A phenylalanine on a loop marked one end of this site on YvqF, a cell wall-active antibiotic response 4TMS protein from Actinomycetes. The rest was largely glycine-rich loops, whose backbone is open to hydrogen bonding, and strands carrying several charged side chains.

Target sequence: MGFFSMSTTGSTSRHLALLGGLRRSGTWEVPPRLQVFAAVGGADLDLTQATLPPVTEITKISLVGGLRVRVPAHVRVEVEGFSLVGPRPSSPVGPAAGPDVPVVRLRAYGAFGGVAVVTS

Starting minibinder, 72 residues: SMMQISILEYSLELLFAEKAYLKSELKDAKKEQKKNGSKEVDELIEELEQGISDTDFTIEQTEYYLEYVKNN

The predicted pose of the binder on its target:
């Protein structure tokens, strides 16, 4: 059994998992800052039906495991981070910045696993 | 590299072991649900199913990276 926990301090939600990762889809409220830490684990986040704040920061730190995010077409995605192996999309993705354009900032670090952004 | 392959293969072994553990726990929880269902057992089942789904995603990614490293 892997070790995992979820905690929230202020506007930050922190997910800790030694093994496994984090998958979320459907209707959910995305915290302004979401942090995912694992030794072996990625994050698979479907934001197409989610409730997004004006700015969302998603950070994934793991040795093995990538960050995959599905976003609606009206959402701007900005990507930074580093991995030895894995995809890295050109940043930014989606519409230009604006007062009515939600922004999702992705920060992913690891050895195996990059960032994939899927627009729908 | 051979080190990259070893890290990924060991990671898969850990993930498969975790999945097997969670599936065993899920089987036991479903038996308890049939005998003596409760809200606590229902919540445990949901947590175990989510954990299996989380683990499956990471297995799929790790298998992808392993194949990538083996071919490059």
């Amino acid at each position: 059994m892997g070790f995992f926990s979820m905690s929230t301090t202020g506007s930050t939600s922190r997910h800790l998992a030694l093994l496994g990762g984090l998958r979320r889809s459907g209707t959910w409220e995305v915290p302004p800052r979401l942090q995912v830490f694992a030794a072996v684990g990625g994050a698979d986040l479907d934001l197409t039906q989610a409730t997004l704040p004006p700015v969302t920061e998603i950070t994934k730190i793991s040795l093995v495991g990538g960050l995959r995010v599905r976003v609606p077409a009206h959402v701007r995605v900005e990507v930074e981070g580093f991995s030895l192996v894995g995809p890295r999309p050109s940043s930014p993705v989606g519409p230009a910045a604006g007062p009515d354009v939600p922004v999702v900032r992705l920060r992913a670090y690891g050895a195996f696993g990059g960032v994939a952004v899927v627009t729908s | 590299s051979m080190m990259q392959i070893s890290i990924l293969e060991y990671s898969l072994e850990l993930l498969f072991a975790e999945k097997a553990y969670l599936k065993s726990e899920l089987k036991d929880a479903k038996k308890e649900q049939k005998k003596n269902g409760s809200k606590e057992v229902d919540e445990l089942i949901e947590e175990l199913e989510q954990g299996i789904s989380d683990t499956d995603f990471t297995i799929e990614q790790t298998e992808y990276y392993l194949e990538y490293v083996k071919n490059n």

All structures and outcomes here were computed rather than measured, with each effect judged by comparing predicted interfaces.

At the start, binder helix 1 lay against the target's Phe112, Val64, Val40 and Leu19. On helix 2, binder Asp54, Thr58 and Gln61 hydrogen-bonded to target backbone, while binder Phe57 rested by the target's Arg23 and Arg68. Each variant was made from the best design so far, which I call the reference. All mutations are in the binder.

## Variant 1: L14W/S53D

In the modelled complex, L14W/S53D bound less favorably than the reference. Binder Leu14 on helix 1 had touched target Leu19, and the backbone of binder Ser53 on helix 2 had hydrogen-bonded to target Arg23. The variant could not be placed reliably, so neither the added bulk nor the added charge could be singled out.

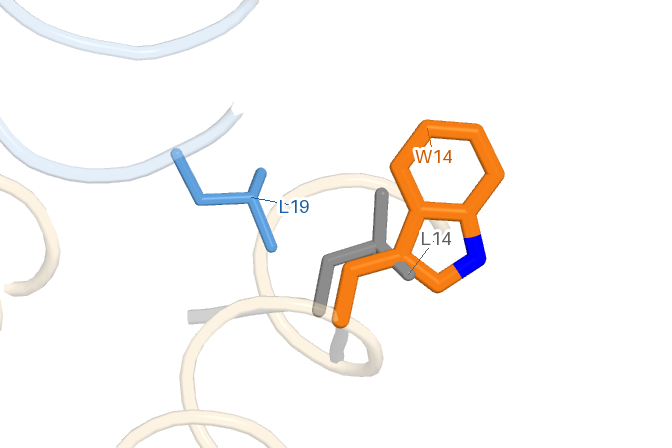
L14W beside target Leu19, with the old side chain in gray, the new one in orange and target residues in blue. The close-ups each come from a single predicted structure, whose polar contacts are dashed; a bond that most other predictions lack is treated as absent in the text.

## Variant 2: Y65M

With Y65M in place, predicted binding was stronger than for the reference. Both side chains, late in helix 2, lay against target Phe112 and Gly113, so the contacts alone did not explain the gain. Flexible methionine may have fitted this loop more closely than a rigid ring. Y65M was carried forward.

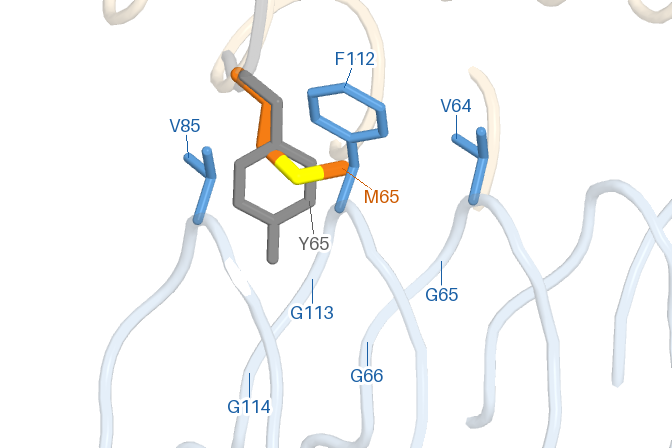
Y65M among target Val64, Val85, Phe112 and Gly113.

## Variant 3: I7W/V69I

Versus the reference, I7W/V69I was predicted to bind far worse. Binder Ile7 had rested on target Phe112, while binder Val69 only grazed target Val85. No dependable pose emerged. Crowding by tryptophan near Phe112 seemed plausible, though the mutations were not tested separately.

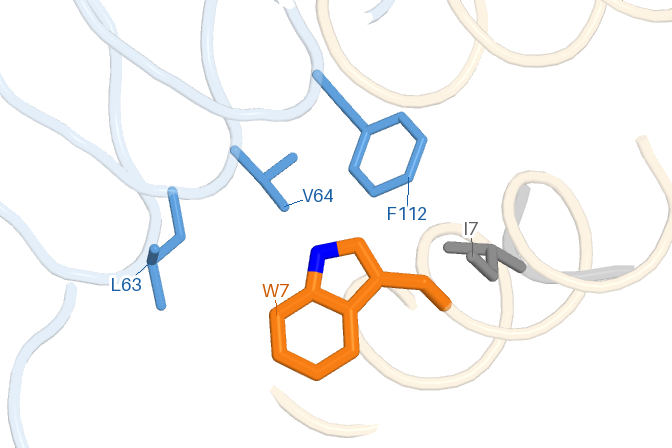
I7W near target Leu63, Val64 and Phe112.

## Variant 4: E18V/S53D

The computed outcome of E18V/S53D was a large loss of binding. In the reference, binder Glu18 on helix 1 contacted target Gly2 and Leu19, and binder Ser53 just brushed target Arg23. The variant had no clear placement. Valine is shorter than glutamate, and both new residues are poor helix formers, so either could have contributed.

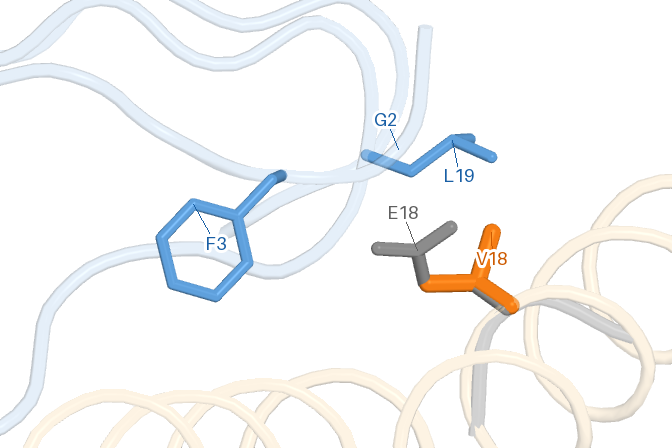
E18V laid onto the earlier design's pose, with target Gly2, Phe3 and Leu19.

## Variant 5: E18L/E47F

For predicted binding, E18L/E47F was very harmful. It replaced two binder glutamates with hydrophobic residues, one beside target Gly2 and Leu19, the other on helix 2 and hardly reaching target Phe4. Nonpolar neighbors might seem to invite such changes, but the resulting complex was too uncertain to show what happened.

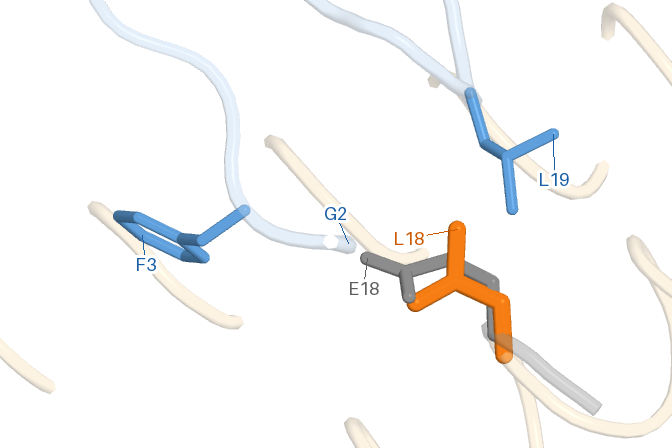
E18L superimposed on the earlier design's pose, near target Gly2, Phe3 and Leu19.

## Variant 6: T62M

The predicted call on T62M was sharply reduced binding. Binder Thr62 on helix 2 had sat against target Val64, and the methionine variant found no convincing pose. A longer side chain may have held the helix away from the loops with which it hydrogen-bonded.

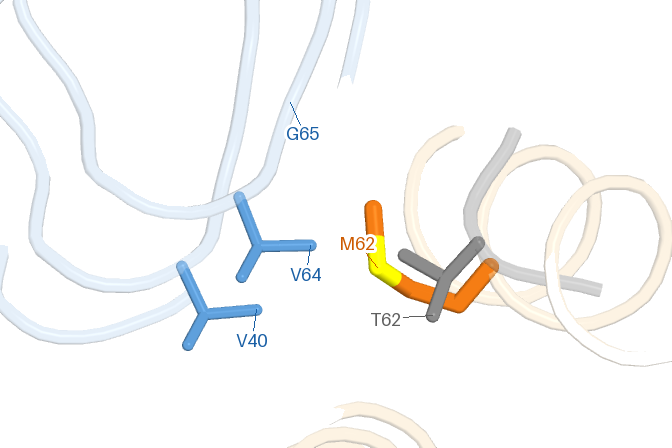
T62M next to target Val40, Val64 and Gly65.

## Variant 7: L8F

In the modelled complex, L8F bound far less favorably than the reference. Binder Leu8 was one of the helix 1 residues around target Phe112. Two aromatic rings can pack well, but only with room and a suitable angle. The lack of a reliable pose suggested that this spot offered too little of one or the other.

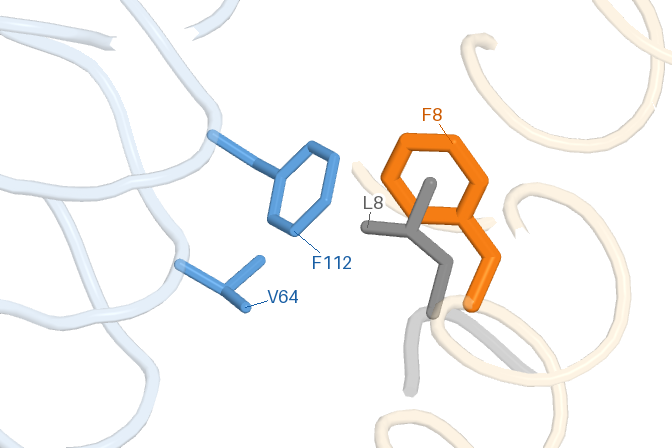
L8F with target Val64 and Phe112.

## Variant 8: Q4K/S53W

With Q4K/S53W in place, predicted binding was stronger than for the reference. Binder Lys4, early in helix 1, kept glutamine's contact with target Phe112. Where serine had scarcely reached target Arg23, binder Trp53 lay against it and hydrogen-bonded to it through its own backbone. Binder Thr55 also gained contact with target Gly20.

An indole offers arginine a broad, electron-rich face, which could explain the gain, although Lys4 may have contributed too. Both mutations were carried forward.

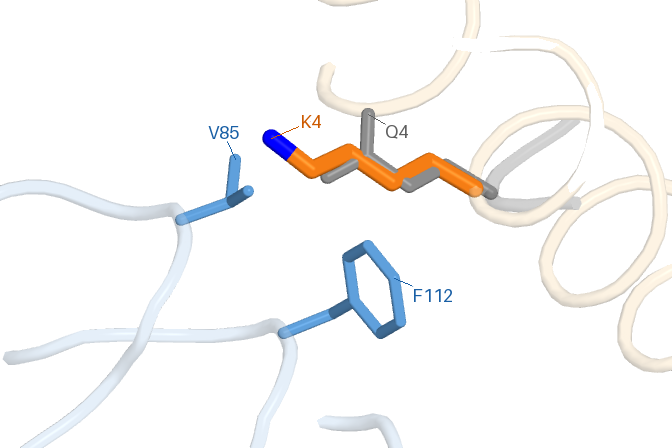
Q4K beside target Val85 and Phe112.

## Variant 9: I7M/F57R

Versus the reference, I7M/F57R was predicted to bind far worse. Binder Ile7 had touched target Phe112, and binder Phe57 had covered target Arg23, Gly42, Ala43, Asp44 and Arg68. No trustworthy pose remained. The new arginine could in principle have paired with Asp44, but the two target arginines may have repelled it. The share due to I7M was unknown.

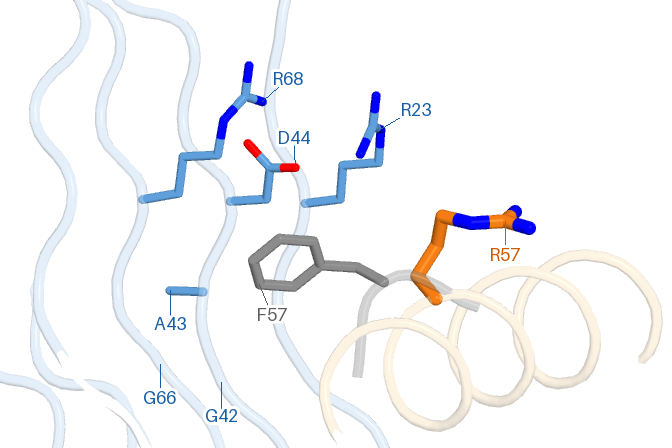
F57R among target Arg23, Gly42, Ala43, Asp44 and Arg68.

## Variant 10: F57Y

The computed outcome of F57Y was a large loss of binding. Adding just a hydroxyl to this ring in the middle of helix 2 left the binder without a settled position. The patch between target Arg23 and Arg68 probably had no room for it, or buried it without a suitable hydrogen-bond partner.

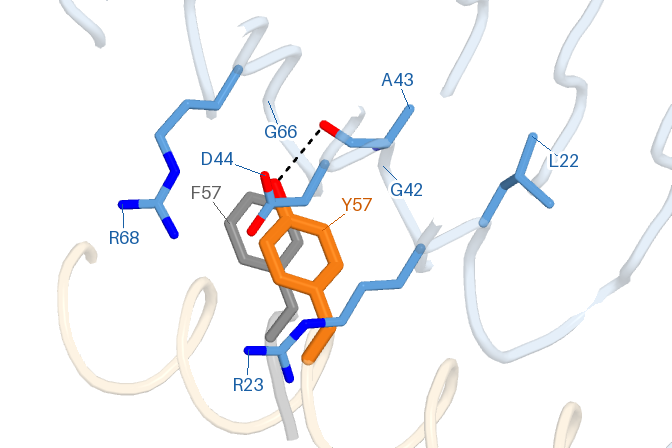
F57Y with target Arg23, Gly42, Ala43, Asp44 and Arg68.

## Variant 11: K4L

For predicted binding, K4L was very harmful. Binder Lys4 had lain against target Phe112, and the leucine variant could not be positioned with confidence. Since glutamine and lysine both made that contact, the position may have suited a slender chain with a polar tip better than a branched hydrocarbon.

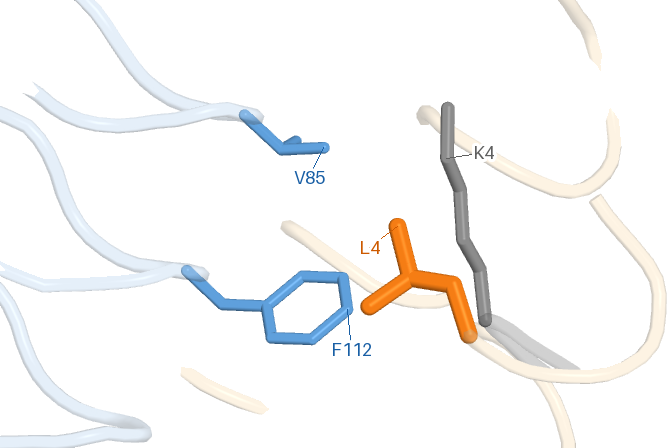
K4L laid onto the earlier design's pose, with target Val85 and Phe112.

## Variant 12: W53Y

The predicted call on W53Y was no real change in binding. Binder Tyr53 kept both the backbone hydrogen bond and the packing with target Arg23, although binder Thr55 lost touch with target Gly20. Either aromatic face apparently served the arginine. The reference kept Trp53.

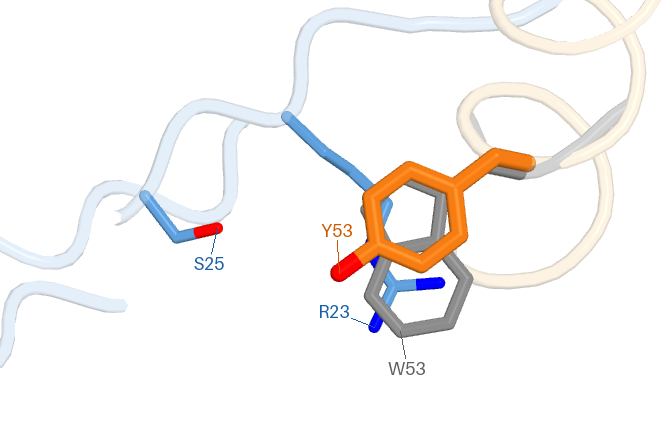
W53Y beside target Arg23 and Ser25.

## Variant 13: K4Q/M65Y

In the modelled complex, K4Q/M65Y bound less favorably than the reference. Both restored starting residues still touched target Phe112, and binder Tyr65 still reached target Gly113, so no lost contact accounted for the drop. It agreed with the earlier preference for methionine but did not isolate position 4.

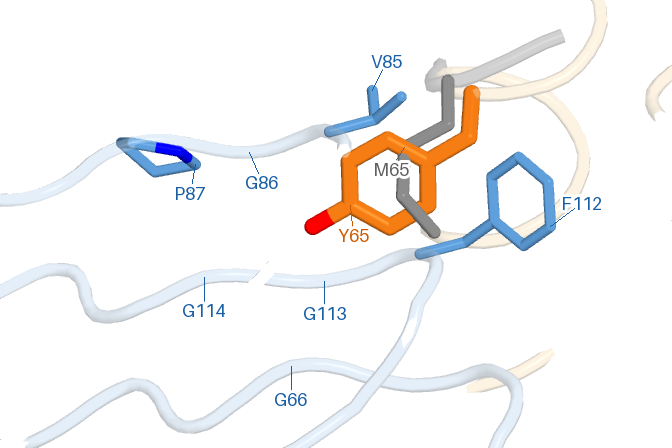
M65Y near target Gly66, Val85, Phe112 and Gly113.

## Variant 14: D54Q

With D54Q in place, predicted binding was far weaker than for the reference. Binder Asp54 had nestled against target Gly21 and Leu22 while hydrogen-bonding to the backbone of target Arg23. Glutamine removed the charge and added a methylene, and the pose became uncertain. The longer side chain may have overshot its backbone partner.

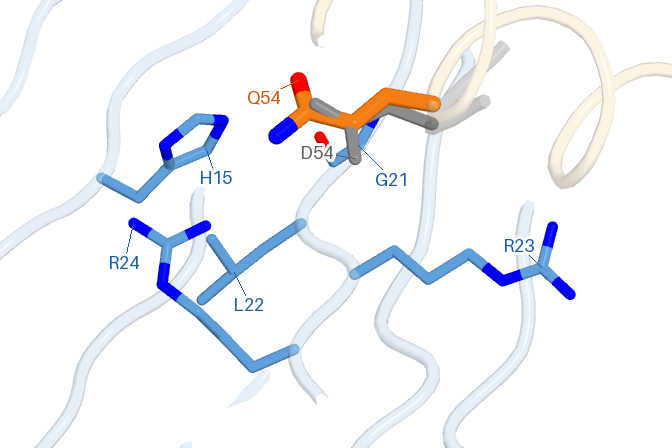
D54Q among target His15, Gly21, Leu22, Arg23 and Arg24.

## Variant 15: D54N/Q61N

Versus the reference, D54N/Q61N was predicted to bind better. Binder Asn54 kept aspartate's contacts and added a hydrogen bond to the backbone of target Gly21. Binder Asn61 retained the bond to target Gly66 backbone but no longer packed against that residue. Elsewhere, binder Trp53 reached target Ser25, and binder Glu60 formed a salt bridge with target Arg68.

Asparagine has aspartate's length but can donate as well as accept hydrogen bonds, which plausibly suited the exposed backbone. The credit could not be divided, and both mutations were carried forward.

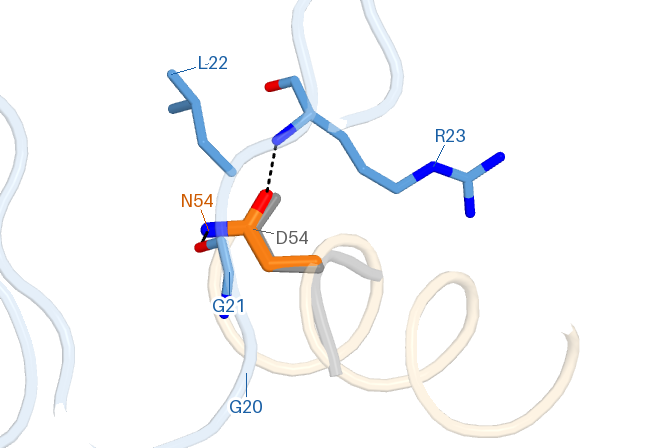
D54N along target Gly20, Gly21, Leu22 and Arg23.

## Variant 16: E18R/M65K

The computed outcome of E18R/M65K was a large loss of binding. Binder Glu18 had by now been resting on target Phe3 and Leu19, and binder Met65 on target Phe112 and Gly113. Both mutations put positive charge by largely nonpolar surfaces, possibly at a desolvation cost, but there was no reliable pose to check.

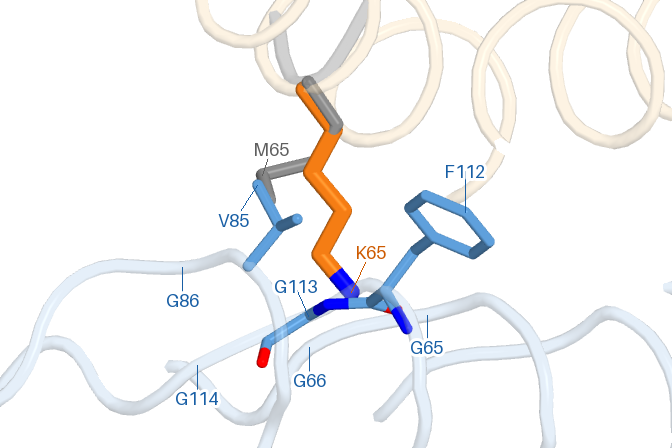
M65K superimposed on the earlier design's pose, near target Val85, Phe112 and Gly113.

## Variant 17: E18H

For predicted binding, E18H was beneficial. Binder His18 stayed against target Leu19 and gave up glutamate's contact with target Phe3, so the contacts offered no obvious reason. A mostly neutral, still polar ring may have been easier to place beside leucine than a carboxylate. E18H was carried forward.

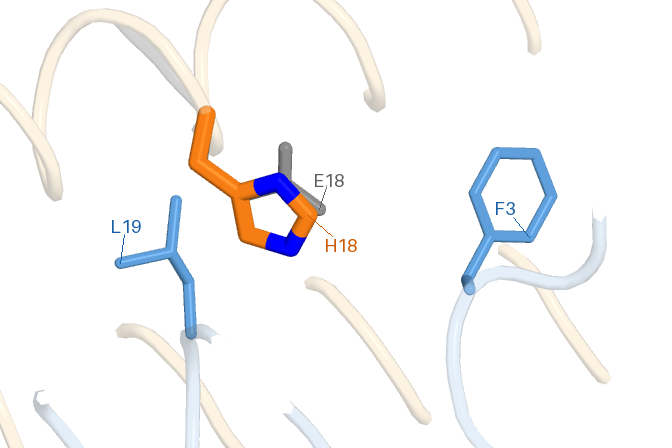
E18H beside target Phe3 and Leu19.

## Variant 18: E47D/F57I

The predicted call on E47D/F57I was sharply reduced binding. Binder Glu47 had contacted target Phe3 and Phe4, and binder Phe57 still spanned the patch between target Arg23 and Arg68. The variant had no well-defined pose. Losing the flat ring was a plausible cause, but shortening residue 47 could also have mattered.

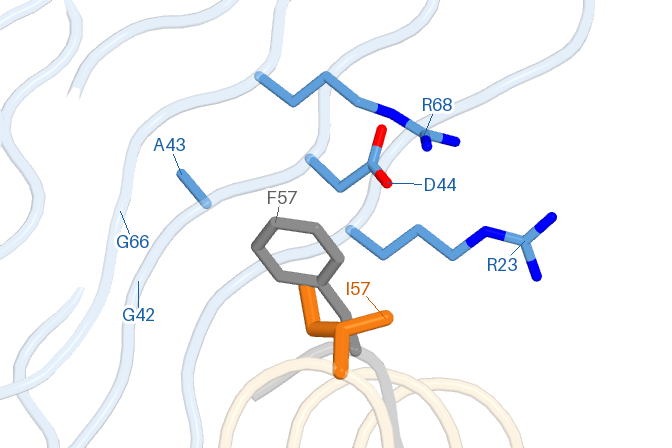
F57I among target Arg23, Gly42, Ala43, Asp44 and Arg68.

## Variant 19: M65Y

In the modelled complex, M65Y bound far less favorably than the reference. Binder Met65 had lain on target Phe112 and Gly113, and restoring tyrosine alone left no dependable placement. Tyrosine had made those contacts in earlier designs, so the size of its penalty seemed to depend on the rest of the binder. Met65 stayed.

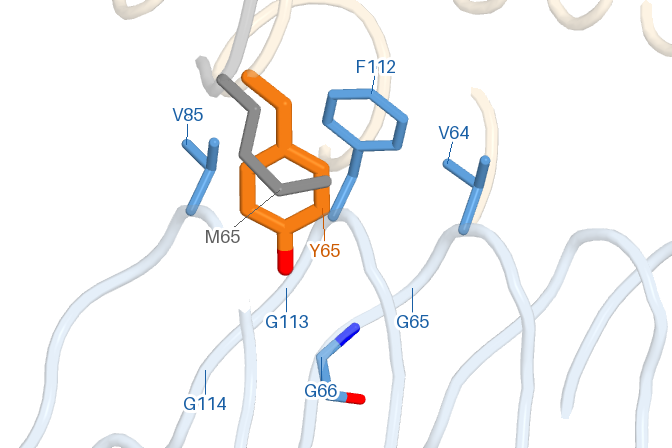
M65Y with target Val64, Val85, Phe112 and Gly113.

## The resulting design

The best design was variant 17, carrying Q4K/E18H/S53W/D54N/Q61N/Y65M. It was predicted to bind far better than the starting design, with a confidently modelled interface.

Final sequence: SMMKISILEYSLELLFAHKAYLKSELKDAKKEQKKNGSKEVDELIEELEQGIWNTDFTIENTEYMLEYVKNN

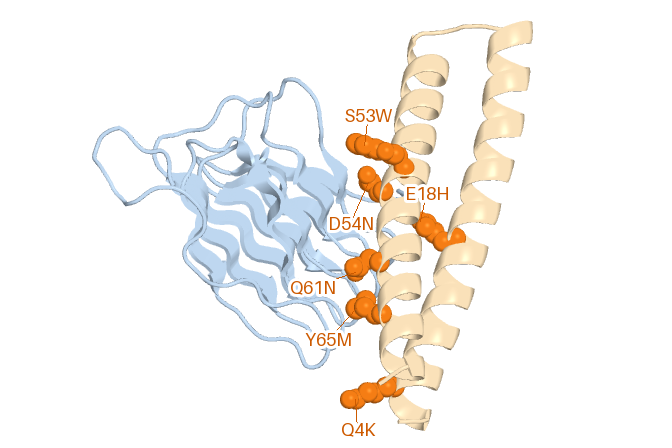
The whole final complex, with the target in pale blue, the binder in pale orange and side chains that differ from the start as orange spheres.

## What the target wants

The predictions favored short polar side chains where helix 2 crossed the target's glycine-rich loops. Binder Asn54 hydrogen-bonded to the backbone of target Gly21 and Arg23, binder Thr58 to that of Gly20 and Gly42, and binder Asn61 to that of Gly66. Beside these, they favored aromatic faces against target Arg23: phenylalanine at binder position 57, and tryptophan or tyrosine at 53.

Around target Phe112, the preferred binder residues were nonaromatic: Lys4, Ile7, Leu8 and Met65, with the most direct evidence of a gain for methionine. Against target Leu19, histidine was the best residue tried at binder position 18.

The predictions argued against extra size at close contacts, as in L8F, D54Q, F57Y and T62M, and against leucine at binder position 4 or tyrosine at 65. Aliphatic residues or arginine at binder positions 18 and 57, and lysine at 65, also fared badly, though only alongside other mutations. Overall, the models favored side chains that matched the available space and the exposed backbone over ones that were simply larger or more hydrophobic.